Mutating a nanobody against the ribonuclease P protein component

The target is the ribonuclease P protein component from a Bacteroidales bacterium: MDLSYPKSVRLHLRKDLEDLFTGENVFYNSLFKVYYRKTEDIGYSRFAVTVPKKNFKRAVHRNLLKRRVKESIRLNRSFLPEGRNFDFLLVYRVNEINNYAQIEAMVRNVFKCSKLLEK

The starting nanobody, numbered sequentially along its chain, is: QVQLQESGGGLVQAGGSLRLSCAASGRTLSTYPVGWFRQAPGKEREFVAAISSISGKTNYADSVKGRFTISRDNAKNTVYLQMNSLKPEDTAVYYCAAPDYDGYDYESGYWGQGTQVTVSS

All structures and binding outcomes here are computed predictions, with no affinity measurements behind them.

Q: The starting design is the current lead, and its CDR3 residue Pro99 rests against the target's Phe21. What happens with glycine in place of Pro99?

A: The mutation is predicted to be harmless but no help, and it is not kept. Gly99 only grazes Phe21, while the binder's Tyr101 settles against target Arg14 and Glu18, which may offset the loss.

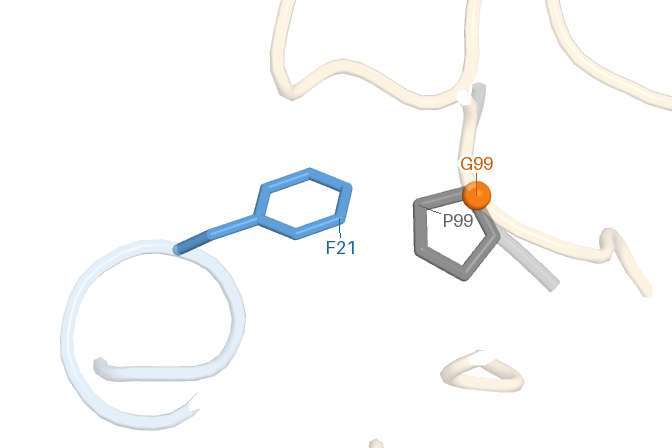
Glycine in place of Pro99 beside target Phe21, with the old side chain gray, the new one orange and target residues blue. Throughout, dashed lines are the polar contacts of just the one model drawn; the text goes by what most predictions agree on, which may be fewer bonds.

Q: In CDR3, Tyr104 lies against target Phe21, Thr50 and Leu89, and its backbone hydrogen-bonds to Lys33 and Tyr35. How does isoleucine in place of Tyr104 fare?

A: Predicted affinity decreases sharply, and the model finds no reliable binding pose. A short, branched side chain probably cannot cover this largely nonpolar patch as the broad ring does.

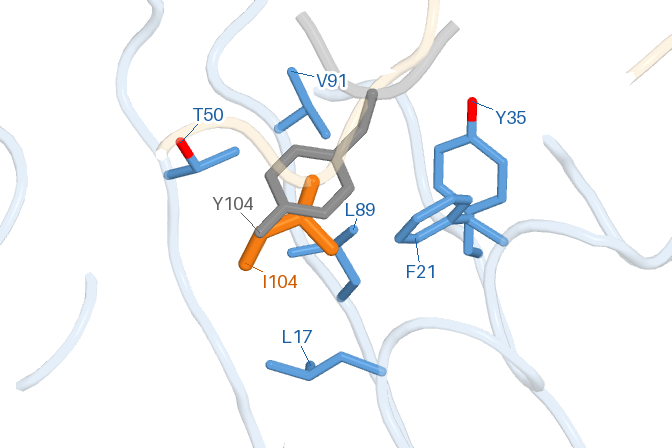
Isoleucine in place of Tyr104, among target Leu17, Phe21, Tyr35, Thr50, Leu89 and Val91.

Q: Another CDR3 tyrosine, Tyr106, only brushes target Thr22. What is the effect of serine in place of Tyr106?

A: The predicted effect is strongly negative, and the binder cannot be placed with confidence. So faint a contact does not explain this; the ring may instead support the shape of CDR3.

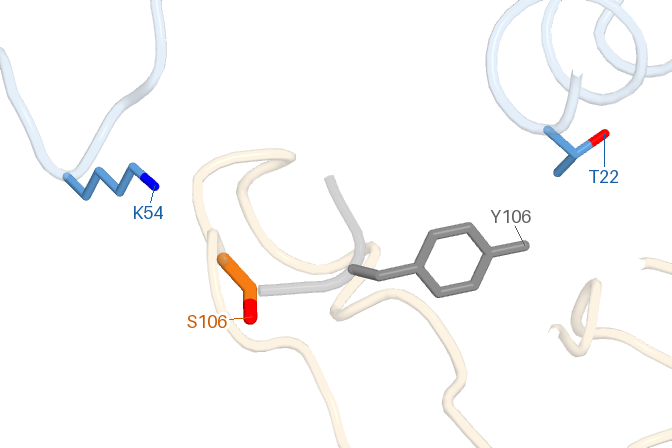
Serine in place of Tyr106, laid onto the earlier design's pose near target Thr22 and Lys54.

Q: Ser52 in CDR2 hydrogen-bonds to target Asp19, and the binder's Pro99 touches target Phe21. What about lysine in place of Ser52 together with isoleucine in place of Pro99?

A: This candidate is far less likely to bind, by the model, and has no dependable pose. Lysine may be too long for the site despite the nearby acids, or isoleucine may distort CDR3. The two effects cannot be separated.

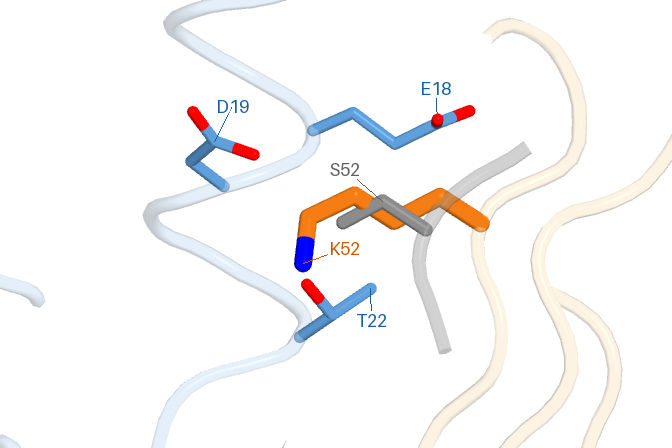
Lysine in place of Ser52, with target Glu18, Asp19 and Thr22.

Q: Ser55 in CDR2 touches target Lys15 and hydrogen-bonds to Asp19. What does glutamate in place of Ser55 do?

A: It gives a poorer predicted binder whose placement is uncertain. Glutamate lacks the hydroxyl that donates the hydrogen bond, and its negative charge probably repels Asp19.

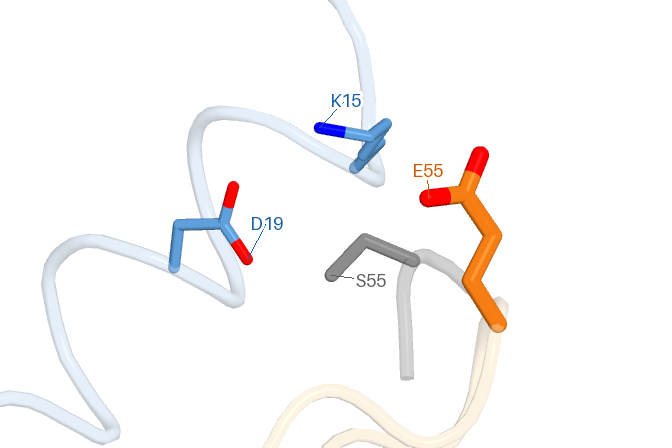
Glutamate in place of Ser55, near target Lys15 and Asp19.

Q: Gly103 in CDR3 makes a backbone hydrogen bond to target Lys33. What follows from arginine in place of Gly103?

A: Predicted affinity increases, and this candidate becomes the current lead. Arg103 keeps the backbone bond, lies along target Pro52 and Lys54, and hydrogen-bonds to Asn55. The binder's Asp100 also gains a salt bridge to target Lys54, although its Ser108 loses a hydrogen bond there. The long side chain likely helps by reaching a target loop that glycine cannot.

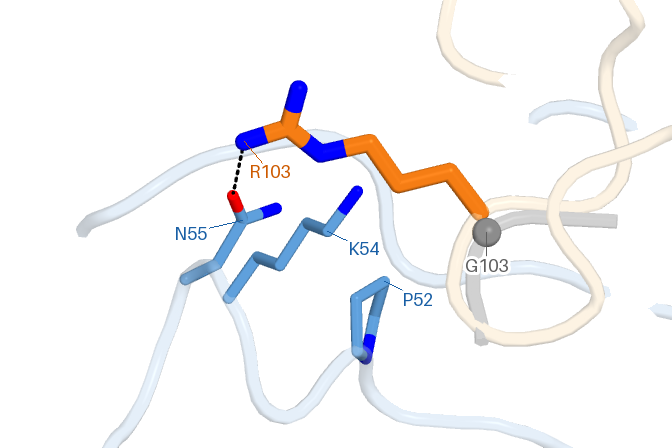
Arginine in place of Gly103, with target Pro52, Lys54 and Asn55.

Q: Lys57 in CDR2 leans on target Asp19, and Tyr101 in CDR3 hydrogen-bonds to target Glu18. How do tyrosine in place of Lys57 and glycine in place of Tyr101 fare together?

A: The pair is predicted to be harmful. Tyr57 touches both Asp19 and Thr22 of the target, but Gly101 makes no lasting contact, and the binder's Asp100 and Asp102 lose bonds to target Lys54 and Lys53, respectively. Glycine may loosen CDR3, though neither mutation is tested alone.

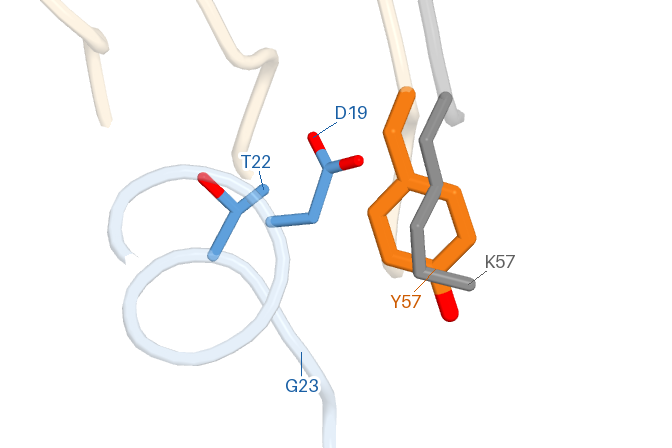
Tyrosine in place of Lys57, near target Asp19, Thr22 and Gly23.

Q: In the current lead, Tyr106 sits against target Phe21. What happens with isoleucine in place of Tyr106?

A: Predicted affinity decreases. Ile106 still meets Phe21, but the binder loses the Asp100 salt bridge, the Tyr101 hydrogen bond and the contact of Asp102 with target Pro52. This suggests that the ring helps position the rest of CDR3.

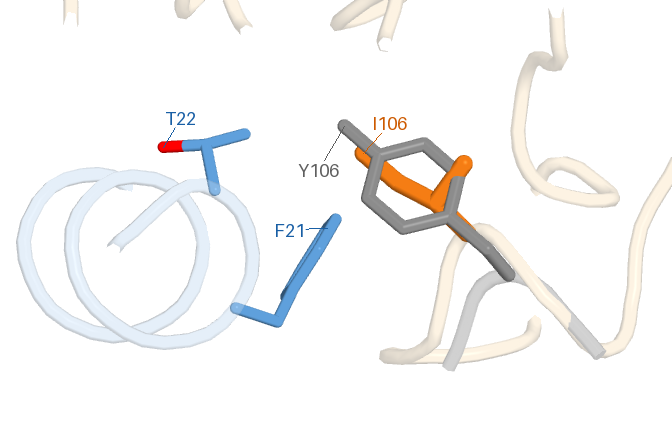
Isoleucine in place of Tyr106 near target Phe21 and Thr22, with the old binder laid onto the new pose.

Q: The binder's Lys57 rests on target Asp19. What is the effect of isoleucine in place of Lys57?

A: The predicted effect is positive, and Ile57 joins Arg103 in the current lead. It touches target Thr22 as well as Asp19. The gain plausibly comes from this extra packing and from removing a positive charge that lay near target Arg37 in the starting design.

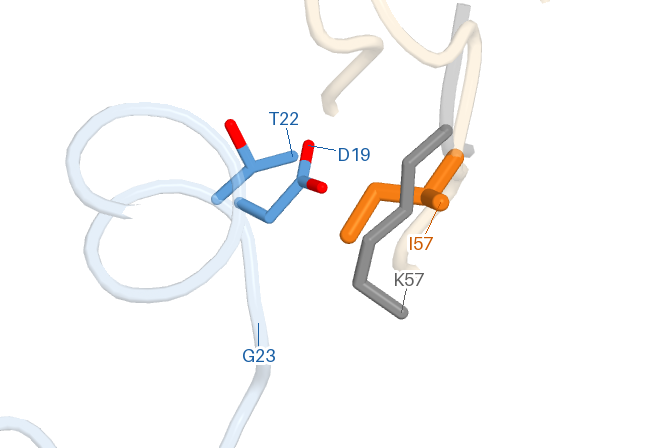
Isoleucine in place of Lys57, with target Asp19, Thr22 and Gly23.

Q: The binder's Ile57 touches target Asp19 and Thr22, while its Tyr101 hydrogen-bonds to target Glu18. What about lysine in place of Ile57 with isoleucine in place of Tyr101?

A: The result is a much poorer predicted binder. Lys57 gives up Thr22 and brings its charge close to target Arg37, and Ile101 has no consistent partner. Undoing the previous gain probably accounts for part of the drop, and losing Glu18 may add to it.

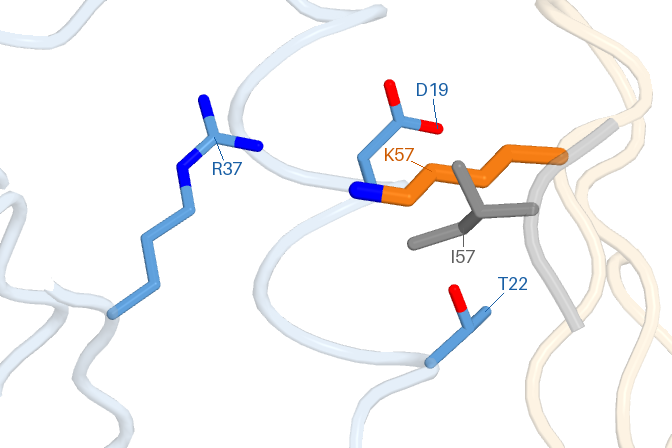
Lysine in place of Ile57, with target Asp19, Thr22 and Arg37.

Q: With the binder's Tyr106 against target Phe21, how does leucine in place of Tyr106 fare?

A: It is predicted to be very harmful. Leu106 touches target Phe21 and Thr22, yet the binder's Asp100 loses its salt bridge and Asp102 leaves target Pro52. As with isoleucine, local nonpolar contact seems unable to make up for disturbing the loop.

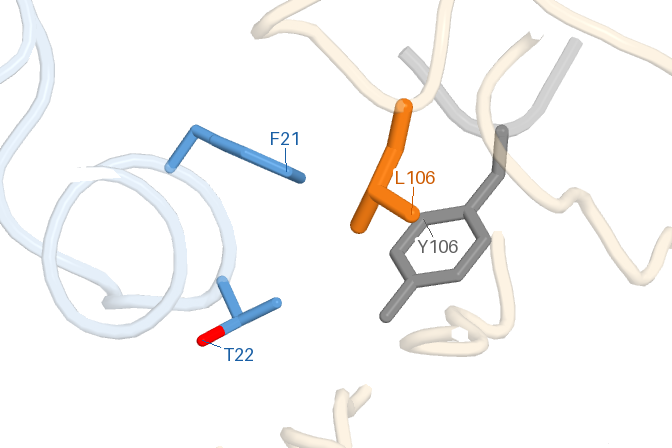
Leucine in place of Tyr106, beside target Phe21 and Thr22.

Q: What does phenylalanine in place of Tyr106 do at the same contact with target Phe21?

A: Predicted affinity is about unchanged, and the current lead keeps tyrosine. Phe106 preserves the contact and the rest of the interface. Set beside serine, isoleucine and leucine, this suggests that the aromatic ring matters and the hydroxyl is dispensable.

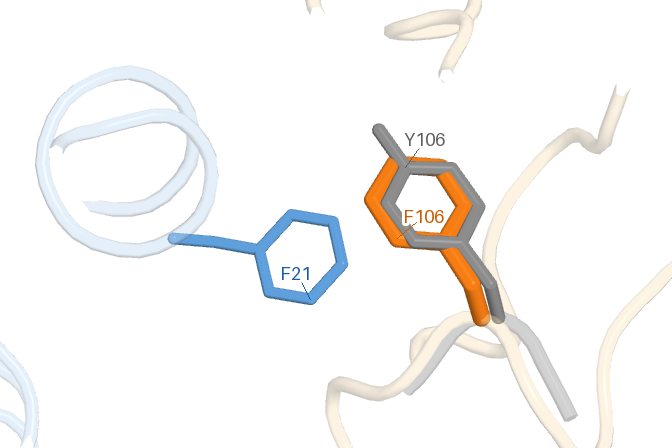
Phenylalanine in place of Tyr106, beside target Phe21.

Q: Ser53 in CDR2 hydrogen-bonds to target Glu18 through both backbone and side chain. What happens with tyrosine in place of Ser53?

A: The predicted effect is neutral, so serine stays. Tyr53 retains only the backbone bond, which implies that the side-chain bond adds little and that there is room for something larger.

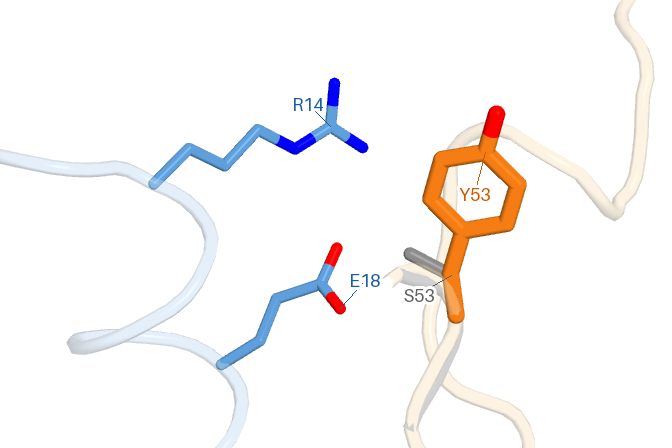
Tyrosine in place of Ser53, near target Arg14 and Glu18.

Q: The binder's Ser52 hydrogen-bonds to target Asp19 and touches Thr22, while Asp105 in CDR3 now only skims target Phe21 and Lys33. What follows from threonine in place of Ser52 and asparagine in place of Asp105?

A: Binding becomes much less likely, by the model, and no trustworthy pose emerges. Threonine's extra methyl may crowd the target helix, or the charge of Asp105 may matter, since it formed a salt bridge with Lys33 at the start. Either mutation could be responsible.

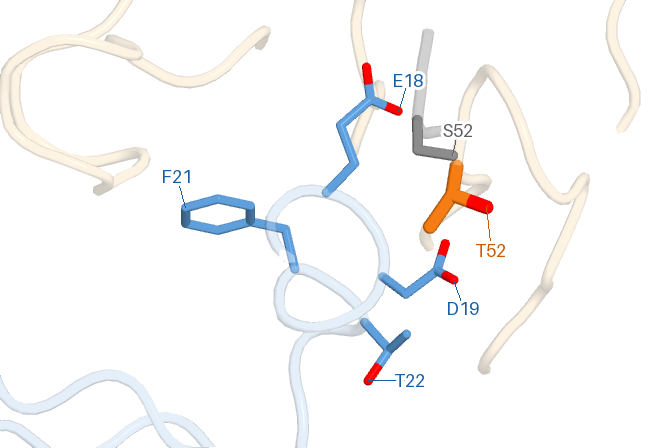
Threonine in place of Ser52, with target Glu18, Asp19, Phe21 and Thr22.

Q: The binder's Tyr101 hydrogen-bonds to target Glu18. How does histidine in place of Tyr101 fare?

A: The predicted effect is negative. His101 makes no steady contact, the binder's Asp100 and Asp102 lose contacts with the target loop, and its Arg103 comes near the like-charged target Lys53. The shorter ring apparently fails to reach Glu18, letting CDR3 shift.

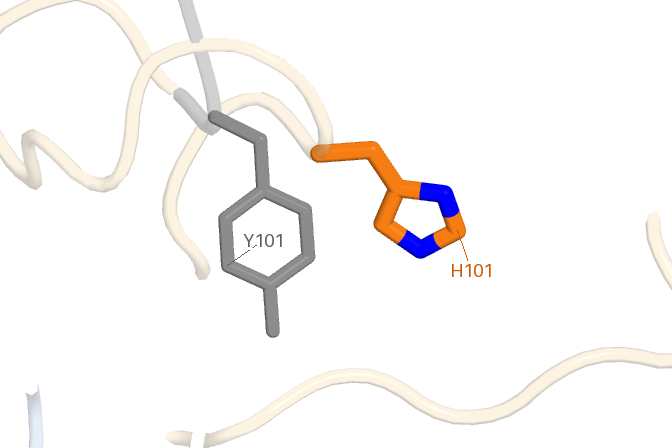
Histidine in place of Tyr101, with the old binder laid onto the new pose and no target residue near enough to draw.

Q: Val34 in CDR1 has no regular contact with the target, and the binder's Tyr101 bonds to target Glu18. What about isoleucine in place of Val34 with methionine in place of Tyr101?

A: This candidate is a better predicted binder, and both mutations enter the current lead. Met101 lies against Glu18 without the hydrogen bond, and the binder's Asp100 adds packing against target Lys54. Flexible methionine may reach where glycine, isoleucine and histidine do not. Ile34 stays off the target but could act through the nanobody's core, so the credit cannot be assigned.

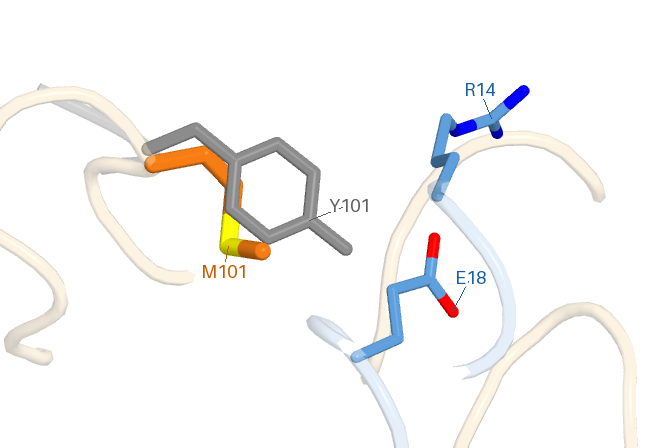
Methionine in place of Tyr101, near target Arg14 and Glu18.

Q: Ile54 in CDR2 lies against target Arg14 and Lys15. Asp102 in CDR3 touches target Pro52 and Lys53 and hydrogen-bonds to the backbone of Lys53 and Lys54. What happens with threonine in place of Ile54 and glutamate in place of Asp102?

A: Predicted affinity decreases greatly. Thr54 merely grazes target Glu18, and Glu102 skims the target loop without the backbone bonds. The binder's Ser52 and Arg103 also lose hydrogen bonds. Glutamate may be too long and threonine too small, though their shares of the loss are unknown.

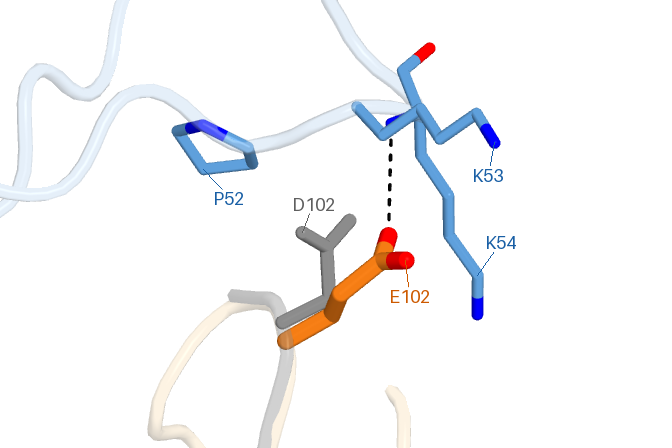
Glutamate in place of Asp102, with target Pro52, Lys53 and Lys54.

Q: The binder's Asp102 contacts the target loop from Pro52 to Lys54. What is the effect of phenylalanine in place of Asp102?

A: It is predicted to be severely harmful. Phe102 finds no stable contact, the binder's Asp100 loses its salt bridge, and Arg103 leaves target Pro52. A nonpolar ring cannot replace the carboxylate's hydrogen bonds, which probably anchor this stretch of CDR3.

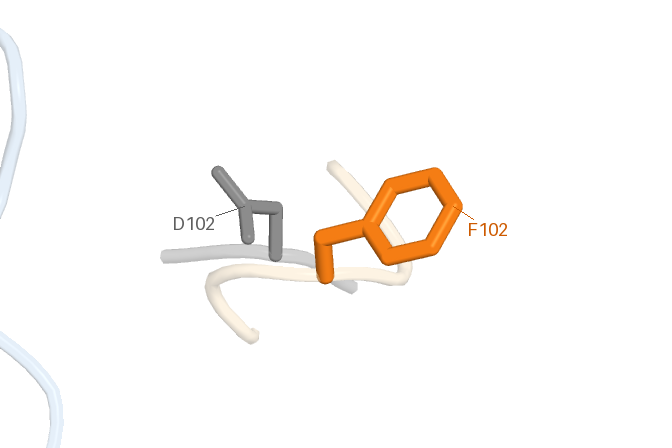
Phenylalanine in place of Asp102, with the old binder laid onto the new pose and no target residue near enough to draw.

The best design overall has isoleucine in place of Val34, isoleucine in place of Lys57, methionine in place of Tyr101 and arginine in place of Gly103. It is a far better predicted binder than the start, with a confidently modelled interface.

Its sequence is: QVQLQESGGGLVQAGGSLRLSCAASGRTLSTYPIGWFRQAPGKEREFVAAISSISGITNYADSVKGRFTISRDNAKNTVYLQMNSLKPEDTAVYYCAAPDMDRYDYESGYWGQGTQVTVSS

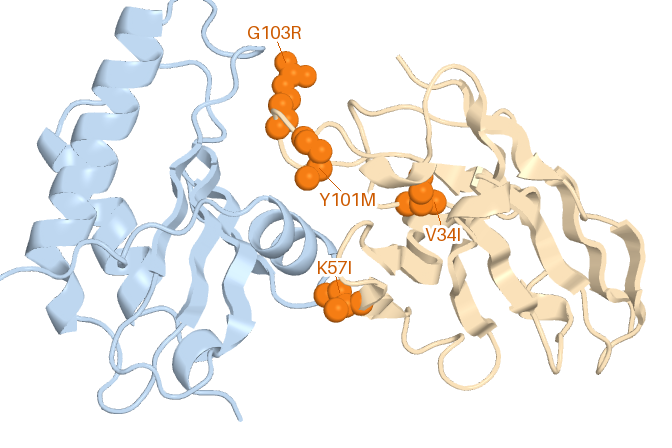
The final complex, with the target pale blue, the binder pale orange and side chains that differ from the start as orange spheres.

Along the target helix from Arg14 to Thr22, the predictions favor small hydroxyl side chains at binder positions 52 and 55, facing target Asp19, and nonpolar ones at 54 and 57. The evidence for 52 and 54 comes only from paired mutations. Position 101 appears to need a side chain that reaches target Glu18, with methionine doing best alongside Ile34. Positions 53 and 99 tolerate tyrosine and glycine, respectively.

Elsewhere in CDR3, the predictions favor aspartate at 102 for the target loop's backbone, arginine at 103 to reach target Asn55, and an intact salt bridge from Asp100 to target Lys54. They also favor tyrosine at 104 over the patch around target Phe21, and an aromatic ring at 106. They argue against a negative charge at 55, a positive charge at 57, a larger residue at 102, and the loss of the ring at either 104 or 106.